# Reading the interface of a minibinder and a YprB protein

The target is a YprB ribonuclease H-like domain-containing protein, and the sequence here may be just one domain of it. Its site combines an exposed strand, loops bearing aromatic side chains and several helical segments.

Target sequence: MPKVLFFDIETAPNLSYVWGQWQQDVIEHVTEWYIICFSYKWEHEKKTHVVSLDDFDLYNEDPENDFDVVYKLWQLLDEADIVIGHNSDAFDIKKANARFVYHNFGPTTHYQTVDTLKIARKYFKFNSNRLGHLGEHLGLGGKEVTGGFQTWAGCMKGEAKAWATMKKYAKQDVDLLVDVYERLRPWATNHPNRNVIDSTSRSCPTCGSDRLQKRGVRRTRTMSYQTYQCQRCRSYCRERLTNTSARPDFV

Starting 64-residue minibinder: MYLSLTDFDADEDDRPLMTSTPEGTIEVNAPMTPEMAYTINRAIEKGILEYDEEGKLRLKHPIQ

Co-folded model of the target and the binder:
Amino acid sequence: MPKVLFFDIETAPNLSYVWGQWQQDVIEHVTEWYIICFSYKWEHEKKTHVVSLDDFDLYNEDPENDFDVVYKLWQLLDEADIVIGHNSDAFDIKKANARFVYHNFGPTTHYQTVDTLKIARKYFKFNSNRLGHLGEHLGLGGKEVTGGFQTWAGCMKGEAKAWATMKKYAKQDVDLLVDVYERLRPWATNHPNRNVIDSTSRSCPTCGSDRLQKRGVRRTRTMSYQTYQCQRCRSYCRERLTNTSARPDFV
Amino acid sequence: MYLSLTDFDADEDDRPLMTSTPEGTIEVNAPMTPEMAYTINRAIEKGILEYDEEGKLRLKHPIQ
């Protein structure tokens, strides 16, 4: 059974002294960005987890040092066969890799990725591909309303409130990510093949269900295929017709 | 010289999330997020920012 990981990273912005109010010509960094927390969910588990700076003893001595959070993230990515996120190929994975090399970690073992933003862009025409918009548009719920500046000003005066709000936000984002992924994945024809990963042969390559229904034969210029539809996730798959000489010598 | 908060992935043309003004006040240019709030709180603990008596955020020490 492949290990499928959903995750999302929250980072601190850069804090710097700059030459111009509207220009980002940095004179000196006070702090460069780092990972504050991340949330994750294993596909086979019901619970969504949050890992944050304040979970570790290091936080008490060096509260902007993300070593322990980054190490936990490294372990999860090293374990995963498939990693799923929203805009994660462009951001979350690259953010993780930058912190891995910063902390002198080596690369993890290889995993395949699914990026729900790429699915939305490639196979659909939505007015916005932001995760919150997709959730609302598809009836899956949206992001929690965070309130105005006065609400957050109160949170800024109490660090514990900021942590609680951050963790709640992060957890909601991963839960929404799972729902959006499940709704969009039947159209993702380039989805990683689970059968290759865990060496199974007769299961849905997208979701792993054994409930496949035949949907006719399809022919390309070079091959004939028996088509199936998965009765759990509704994605299509196919098998090569090896016993019919479906591969002509000339193409 | 100005104090600035910018996102990891901010474009060079984007306004900073937060910047100081010549008067030493703080201009917030984006909806407040937990990540911004955390980082502002860290800046207060470092003695870079403070709240005034009215609860408004400002530079603790003026920048020349």

All structures and binding effects here come from computed models of the complex, with nothing measured. Each design makes one or more swaps in the incumbent, the best design so far, and is compared with it.

## Outer strands and loops

Problem: What does Glu27Tyr do in the binder's third strand?

Solution: Predicted affinity is about the same, and the incumbent stays. Glutamate only brushes target Gln21 and Trp22, and tyrosine only brushes Gln21, so the ring apparently finds little to hold.

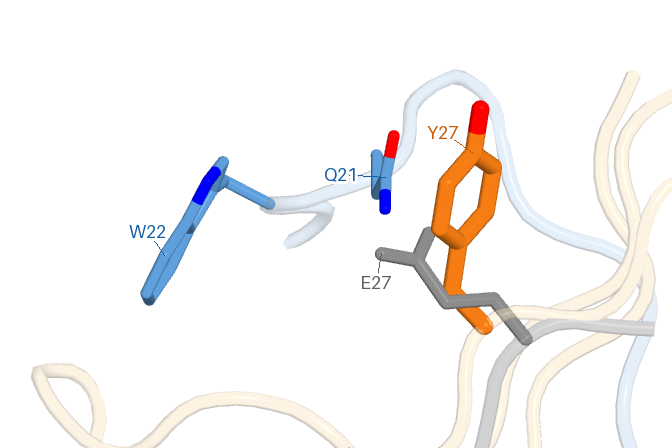
Glu27Tyr, with the old side chain gray, the new one orange, and target Gln21 and Trp22 blue. Only one of the repeated predictions is pictured each time, with dashes for its possible hydrogen bonds; the description keeps to bonds found in a majority of the models.

Problem: How does Asp11Glu fare in a binder loop?

Solution: It is expected to leave affinity much as it was, and is not kept. Both acids merely graze target Gln24, despite glutamate's extra reach.

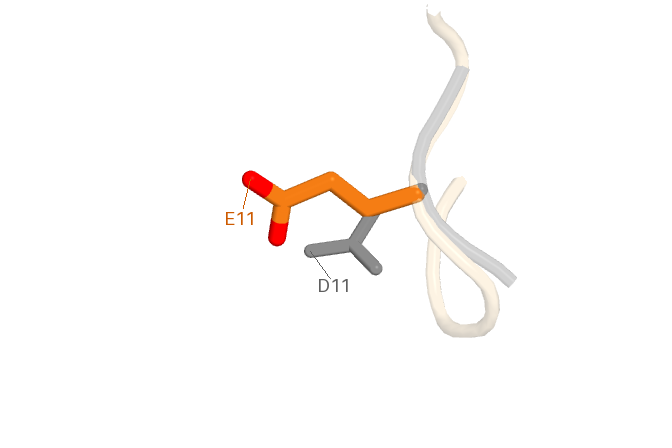
Asp11Glu, with no target residue near enough to draw.

Problem: What follows from Tyr51Phe in the binder's fourth strand?

Solution: This swap is expected to enhance affinity and joins the incumbent. Tyrosine hardly meets target Met156 and Lys157, whereas phenylalanine rests against both. Losing the hydroxyl probably suits methionine and the hydrocarbon stem of lysine.

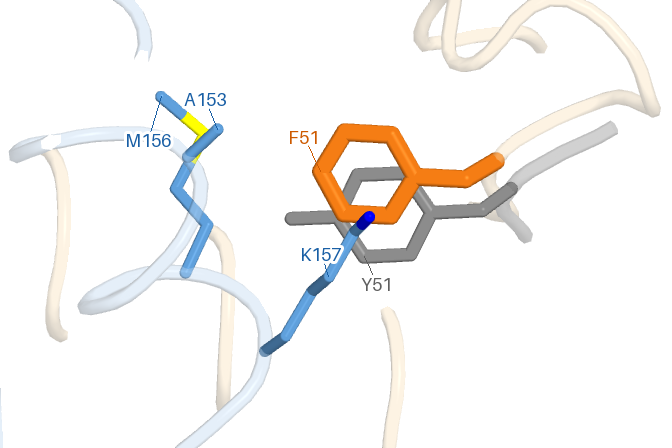
Tyr51Phe beside target Ala153, Met156 and Lys157.

## The paired strands

Problem: What does Ser4Ala do in the binder's first strand?

Solution: Enhanced affinity is expected, so alanine carries forward. Both residues share a backbone hydrogen bond with target Ser16 and lie against Val18. Serine's hydrogen bond to target Gln24 goes, but the backbone of binder Arg15 now supplies one. A methyl group may suit the neighbouring valine better than a hydroxyl does.

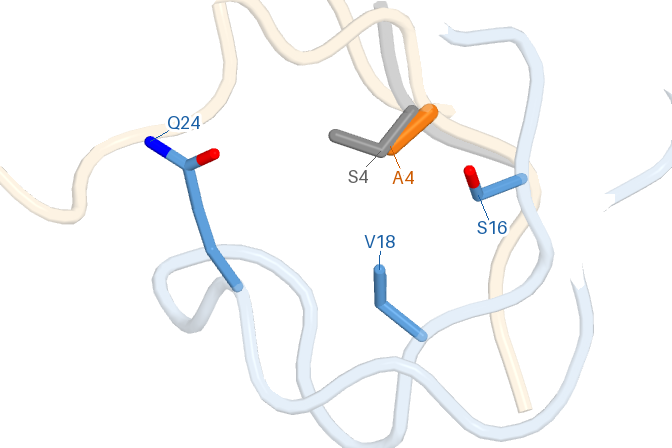
Ser4Ala with target Ser16, Val18 and Gln24.

Problem: What about Leu3Asn, next door on the binder?

Solution: It is expected to reduce affinity sharply, and the incumbent stands. Leucine nestles against target Leu15 and Tyr17, while polar asparagine finds no lasting partner. The binder shifts, and its Tyr2 loses a backbone hydrogen bond with target Val18, suggesting that leucine helps anchor the strand.

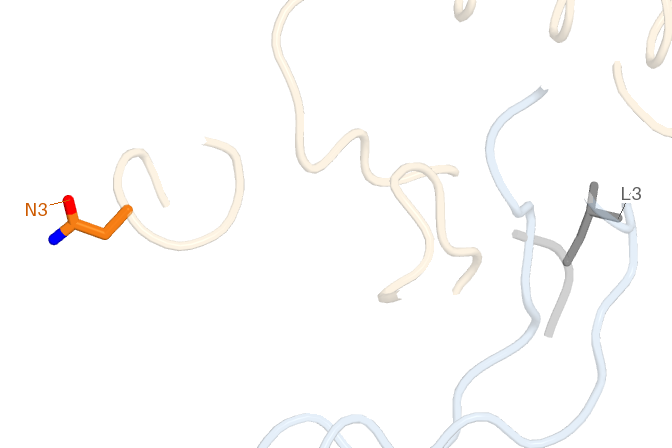
Leu3Asn, with the old binder overlaid on the new pose and no target residue near enough to draw.

## The helix and its surroundings

Problem: How does the binder respond to Asp14Glu+Thr19Ser+Asn29Thr+Glu35Lys?

Solution: Predicted affinity falls steeply, and none of the swaps is kept. In the binder's helix, Glu35 lies against target Glu10, Thr11 and Ile36. Lysine removes the pairing of like charges but only skims that patch. In the binder's loops, Glu14 loses a backbone hydrogen bond to target Gln24, while Thr29 gains contact with target Trp22. Binder Ser19, on the second strand, adds a hydrogen bond to target Gln21. Lost packing may outweigh the gains, though no single swap can be blamed.

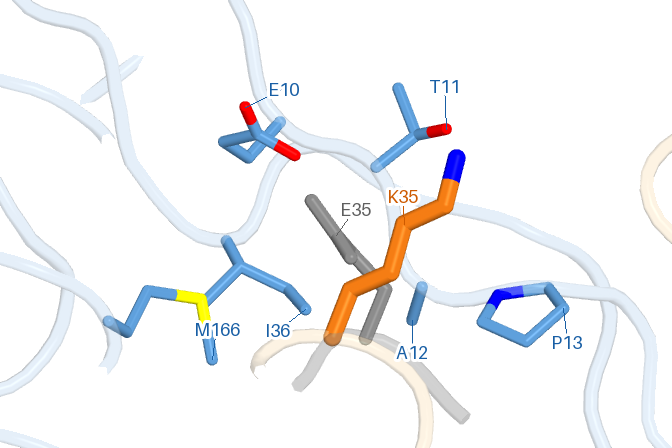
Glu35Lys near target Glu10, Thr11, Pro13, Ile36 and Met166.

Problem: What comes of Ser20Val+Glu27Val+Glu35Ala+Phe51Tyr in the binder's strands and helix?

Solution: The set is expected to reduce affinity, leaving the incumbent in place. Both valines give up hydrogen bonds to target Gln21, alanine scarcely reaches target Glu10 and Ile36, and tyrosine keeps target Lys157 but loses Met156. That last swap undoes an earlier gain and probably contributes.

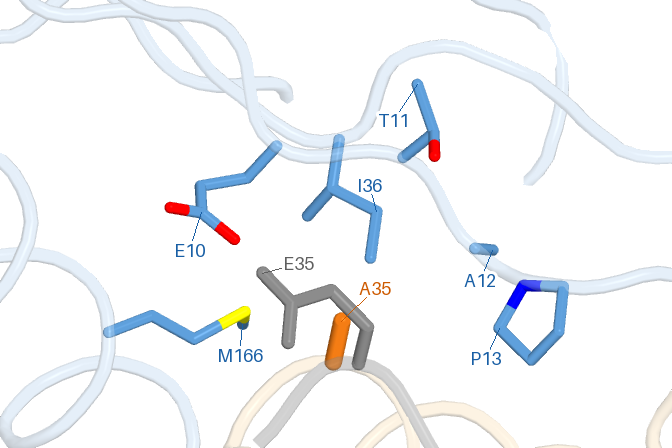
Glu35Ala near target Glu10, Thr11, Pro13, Ile36 and Met166.

Problem: Where does Phe8Pro+Glu35Tyr+Tyr38Trp+Ile63Leu take the binder?

Solution: This design is expected to enhance affinity and becomes the incumbent. In the helix, binder Tyr35 meets target Glu10, Ile36 and Met166, plausibly filling the site without charge repulsion. Binder Trp38 hydrogen bonds to target Tyr34 and touches Ile36 and Tyr59, giving up Leu53, Pro63 and Trp163. In the binder's loops, position 8 trades target Gln24 for Trp33, and position 63 stays on target Tyr17. The credit belongs to the set.

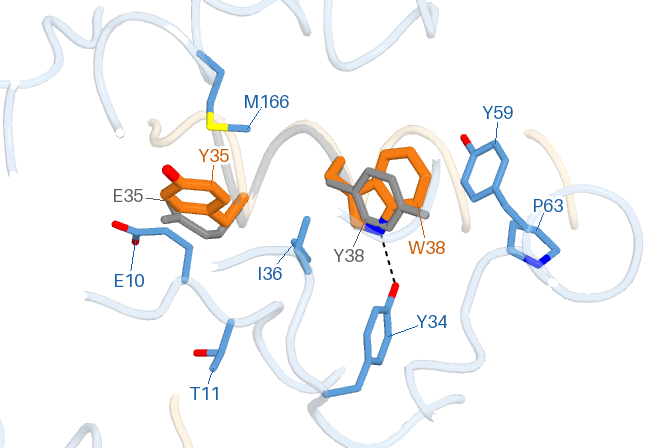
Tyr38Trp+Glu35Tyr among target Glu10, Tyr34, Ile36, Tyr59 and Met166.

Problem: What happens to the binder with Leu3Lys+Asp11Glu+Ala37Thr+Ile40Met?

Solution: A large loss of affinity is predicted, so the incumbent remains. Beforehand, binder Leu3 touches target Leu15 and Tyr17, and binder Asp11 grazes target Gln24. On the binder's helix, Ala37 fits against target Trp152, Cys155 and Met156, with binder Ile40 sharing that methionine. The variant cannot be placed reliably, so its contacts are unknown. Charge at position 3 and crowding at 37 are possible causes.

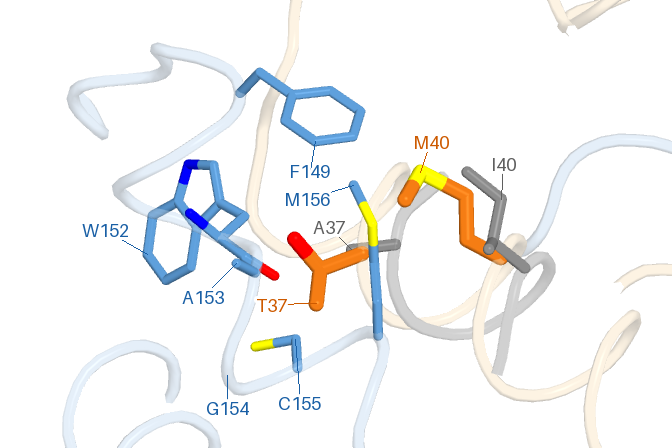
Ala37Thr+Ile40Met overlaid on the earlier design's pose, near target Phe149, Trp152, Cys155 and Met156.

Problem: What does Trp38Tyr alone do to the binder's helix?

Solution: Expected affinity hardly moves, and tryptophan stays. Tyrosine gives up target Tyr59 and the hydrogen bond to Tyr34, but lies against Tyr34, Ile36, Leu53, Trp163 and Met166 and bonds to the Pro63 backbone. Either ring seems to serve, so the earlier gain probably owes more to the accompanying swaps.

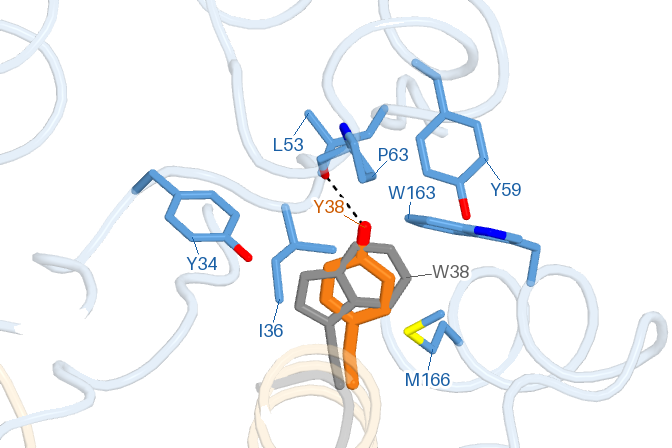
Trp38Tyr among target Tyr34, Ile36, Leu53, Tyr59, Pro63, Trp163 and Met166.

## The first strand and the loop beyond it

Problem: How does Asp9Pro fare in the binder's loop?

Solution: Little change in affinity is expected, and aspartate is retained. Proline loses both the contact with target Phe91 and the salt bridge with Lys95. That bridge may be worth little, as is common where water competes for charges.

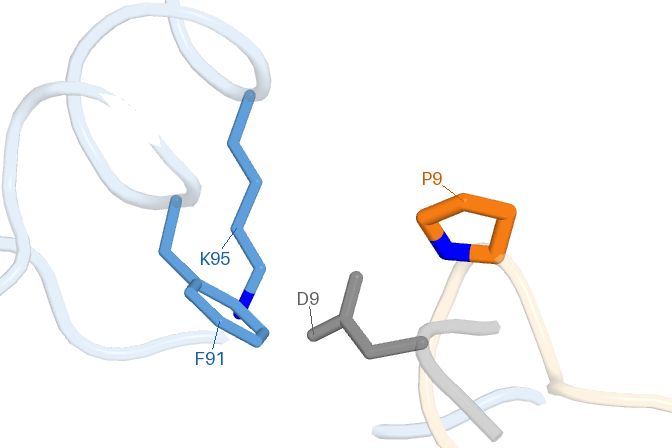
Asp9Pro beside target Phe91 and Lys95.

Problem: What is the effect of Leu3Ser in the binder's first strand?

Solution: It is expected to reduce affinity greatly, so leucine stays. Serine still touches target Tyr17 but loses Leu15. As with asparagine, and the set containing lysine, a polar side chain seems a poor substitute on this hydrophobic patch.

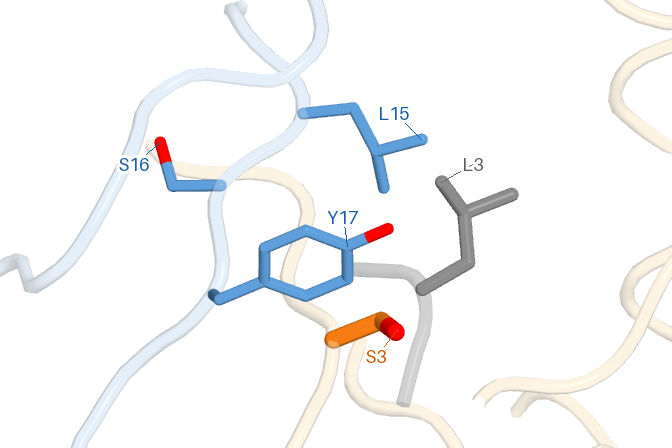
Leu3Ser with target Leu15, Ser16 and Tyr17.

Problem: What does Pro16Ser do just before the binder's second strand?

Solution: Predicted affinity drops markedly, and the swap is set aside. Proline sits against target Trp22 and Gln24, whereas serine only brushes Gln24. Proline's ring likely offers both a surface for tryptophan and a restraint on the loop.

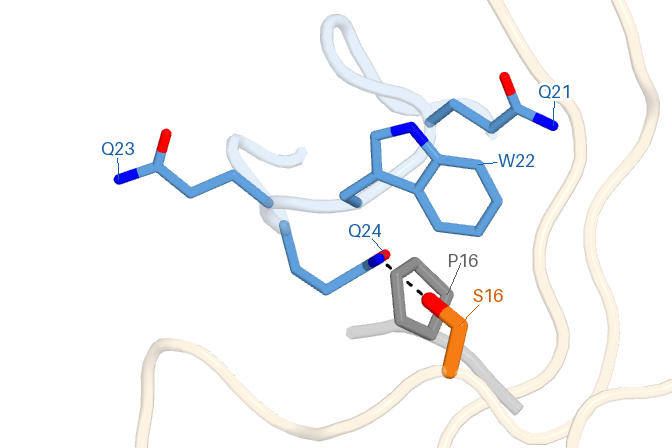
Pro16Ser beside target Gln21, Trp22, Gln23 and Gln24.

Problem: And Arg15Trp, in the same binder loop?

Solution: Reduced affinity is expected, and arginine remains. Both side chains lean on target Trp22, so the local contacts do not explain the result. Farther away, binder Pro34 trades target Trp152 for Thr146.

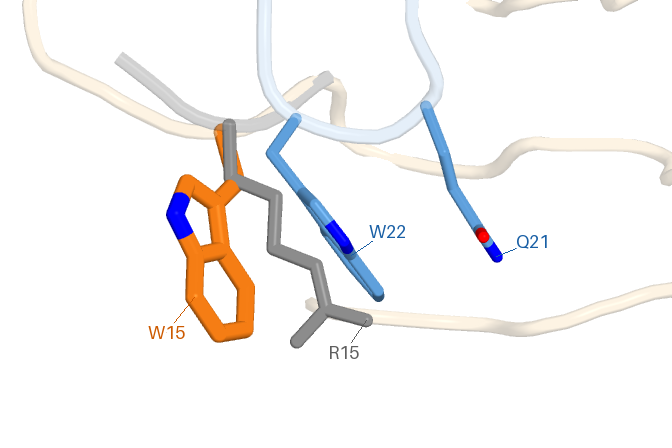
Arg15Trp next to target Gln21 and Trp22.

## Loop and helix together

Problem: How does the binder fare with Arg15Lys+Ser20Val+Tyr35Ala+Trp38Tyr?

Solution: This combination is expected to reduce affinity and is not adopted. Lysine keeps the contact with target Trp22, and binder position 20 has no stable partner either way. Binder Tyr38 makes the contacts it made when swapped alone, with little effect then. Binder Ala35 loses tyrosine's packing against target Glu10, Ile36 and Met166, making it the likeliest cause, though it is not isolated.

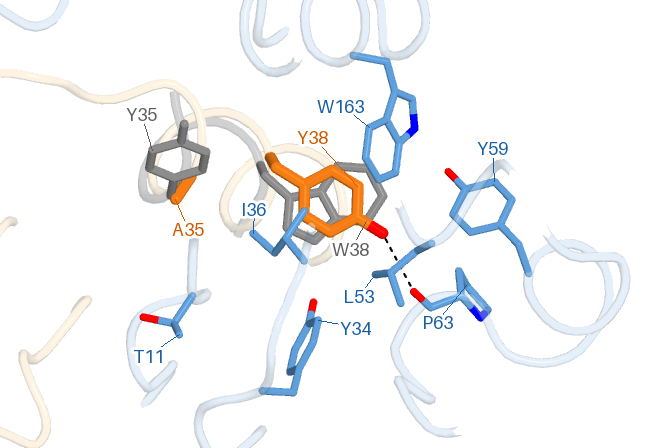
Trp38Tyr+Tyr35Ala among target Thr11, Tyr34, Ile36, Tyr59 and Trp163.

## The whole interface

The best design carries Ser4Ala+Phe8Pro+Glu35Tyr+Tyr38Trp+Tyr51Phe+Ile63Leu. Its interface is modelled with confidence, and its predicted affinity is far above that of the start.

Final sequence: MYLALTDPDADEDDRPLMTSTPEGTIEVNAPMTPYMAWTINRAIEKGILEFDEEGKLRLKHPLQ

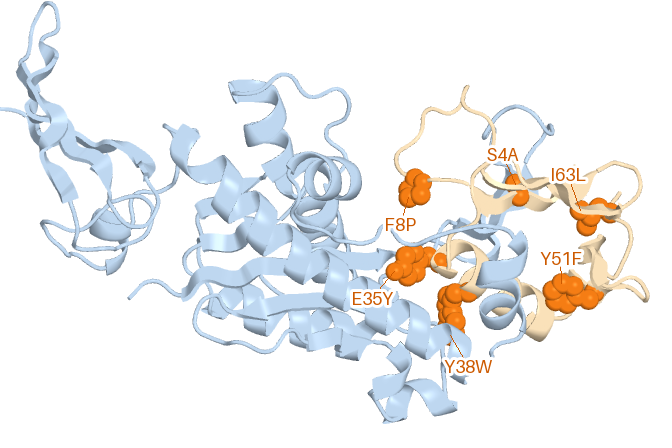
The final complex, with the target pale blue, the binder pale orange and side chains that differ from the start as orange spheres.

## What this target wants

The predictions favor a binder strand whose backbone pairs with target Asn14, Ser16 and Val18. It should carry hydrophobic Leu3 against target Leu15 and Tyr17, followed by alanine in preference to serine. In the next loop, they favor binder Arg15 and Pro16 against target Trp22.

On the binder's helix, the favored arrangement has tyrosine at 35 and either tryptophan or tyrosine at 38, both meeting target Ile36. Binder Ala37, Ile40 and Phe51 give target Met156 nonpolar company. The evidence for positions 35, 37 and 40 comes only from combined swaps.

The swaps tried alone at binder positions 9, 11 and 27 matter little. What the predictions disfavor is a polar residue at 3, tryptophan at 15, serine at 16, a ring hydroxyl at 51 and, more tentatively, alanine or lysine at 35.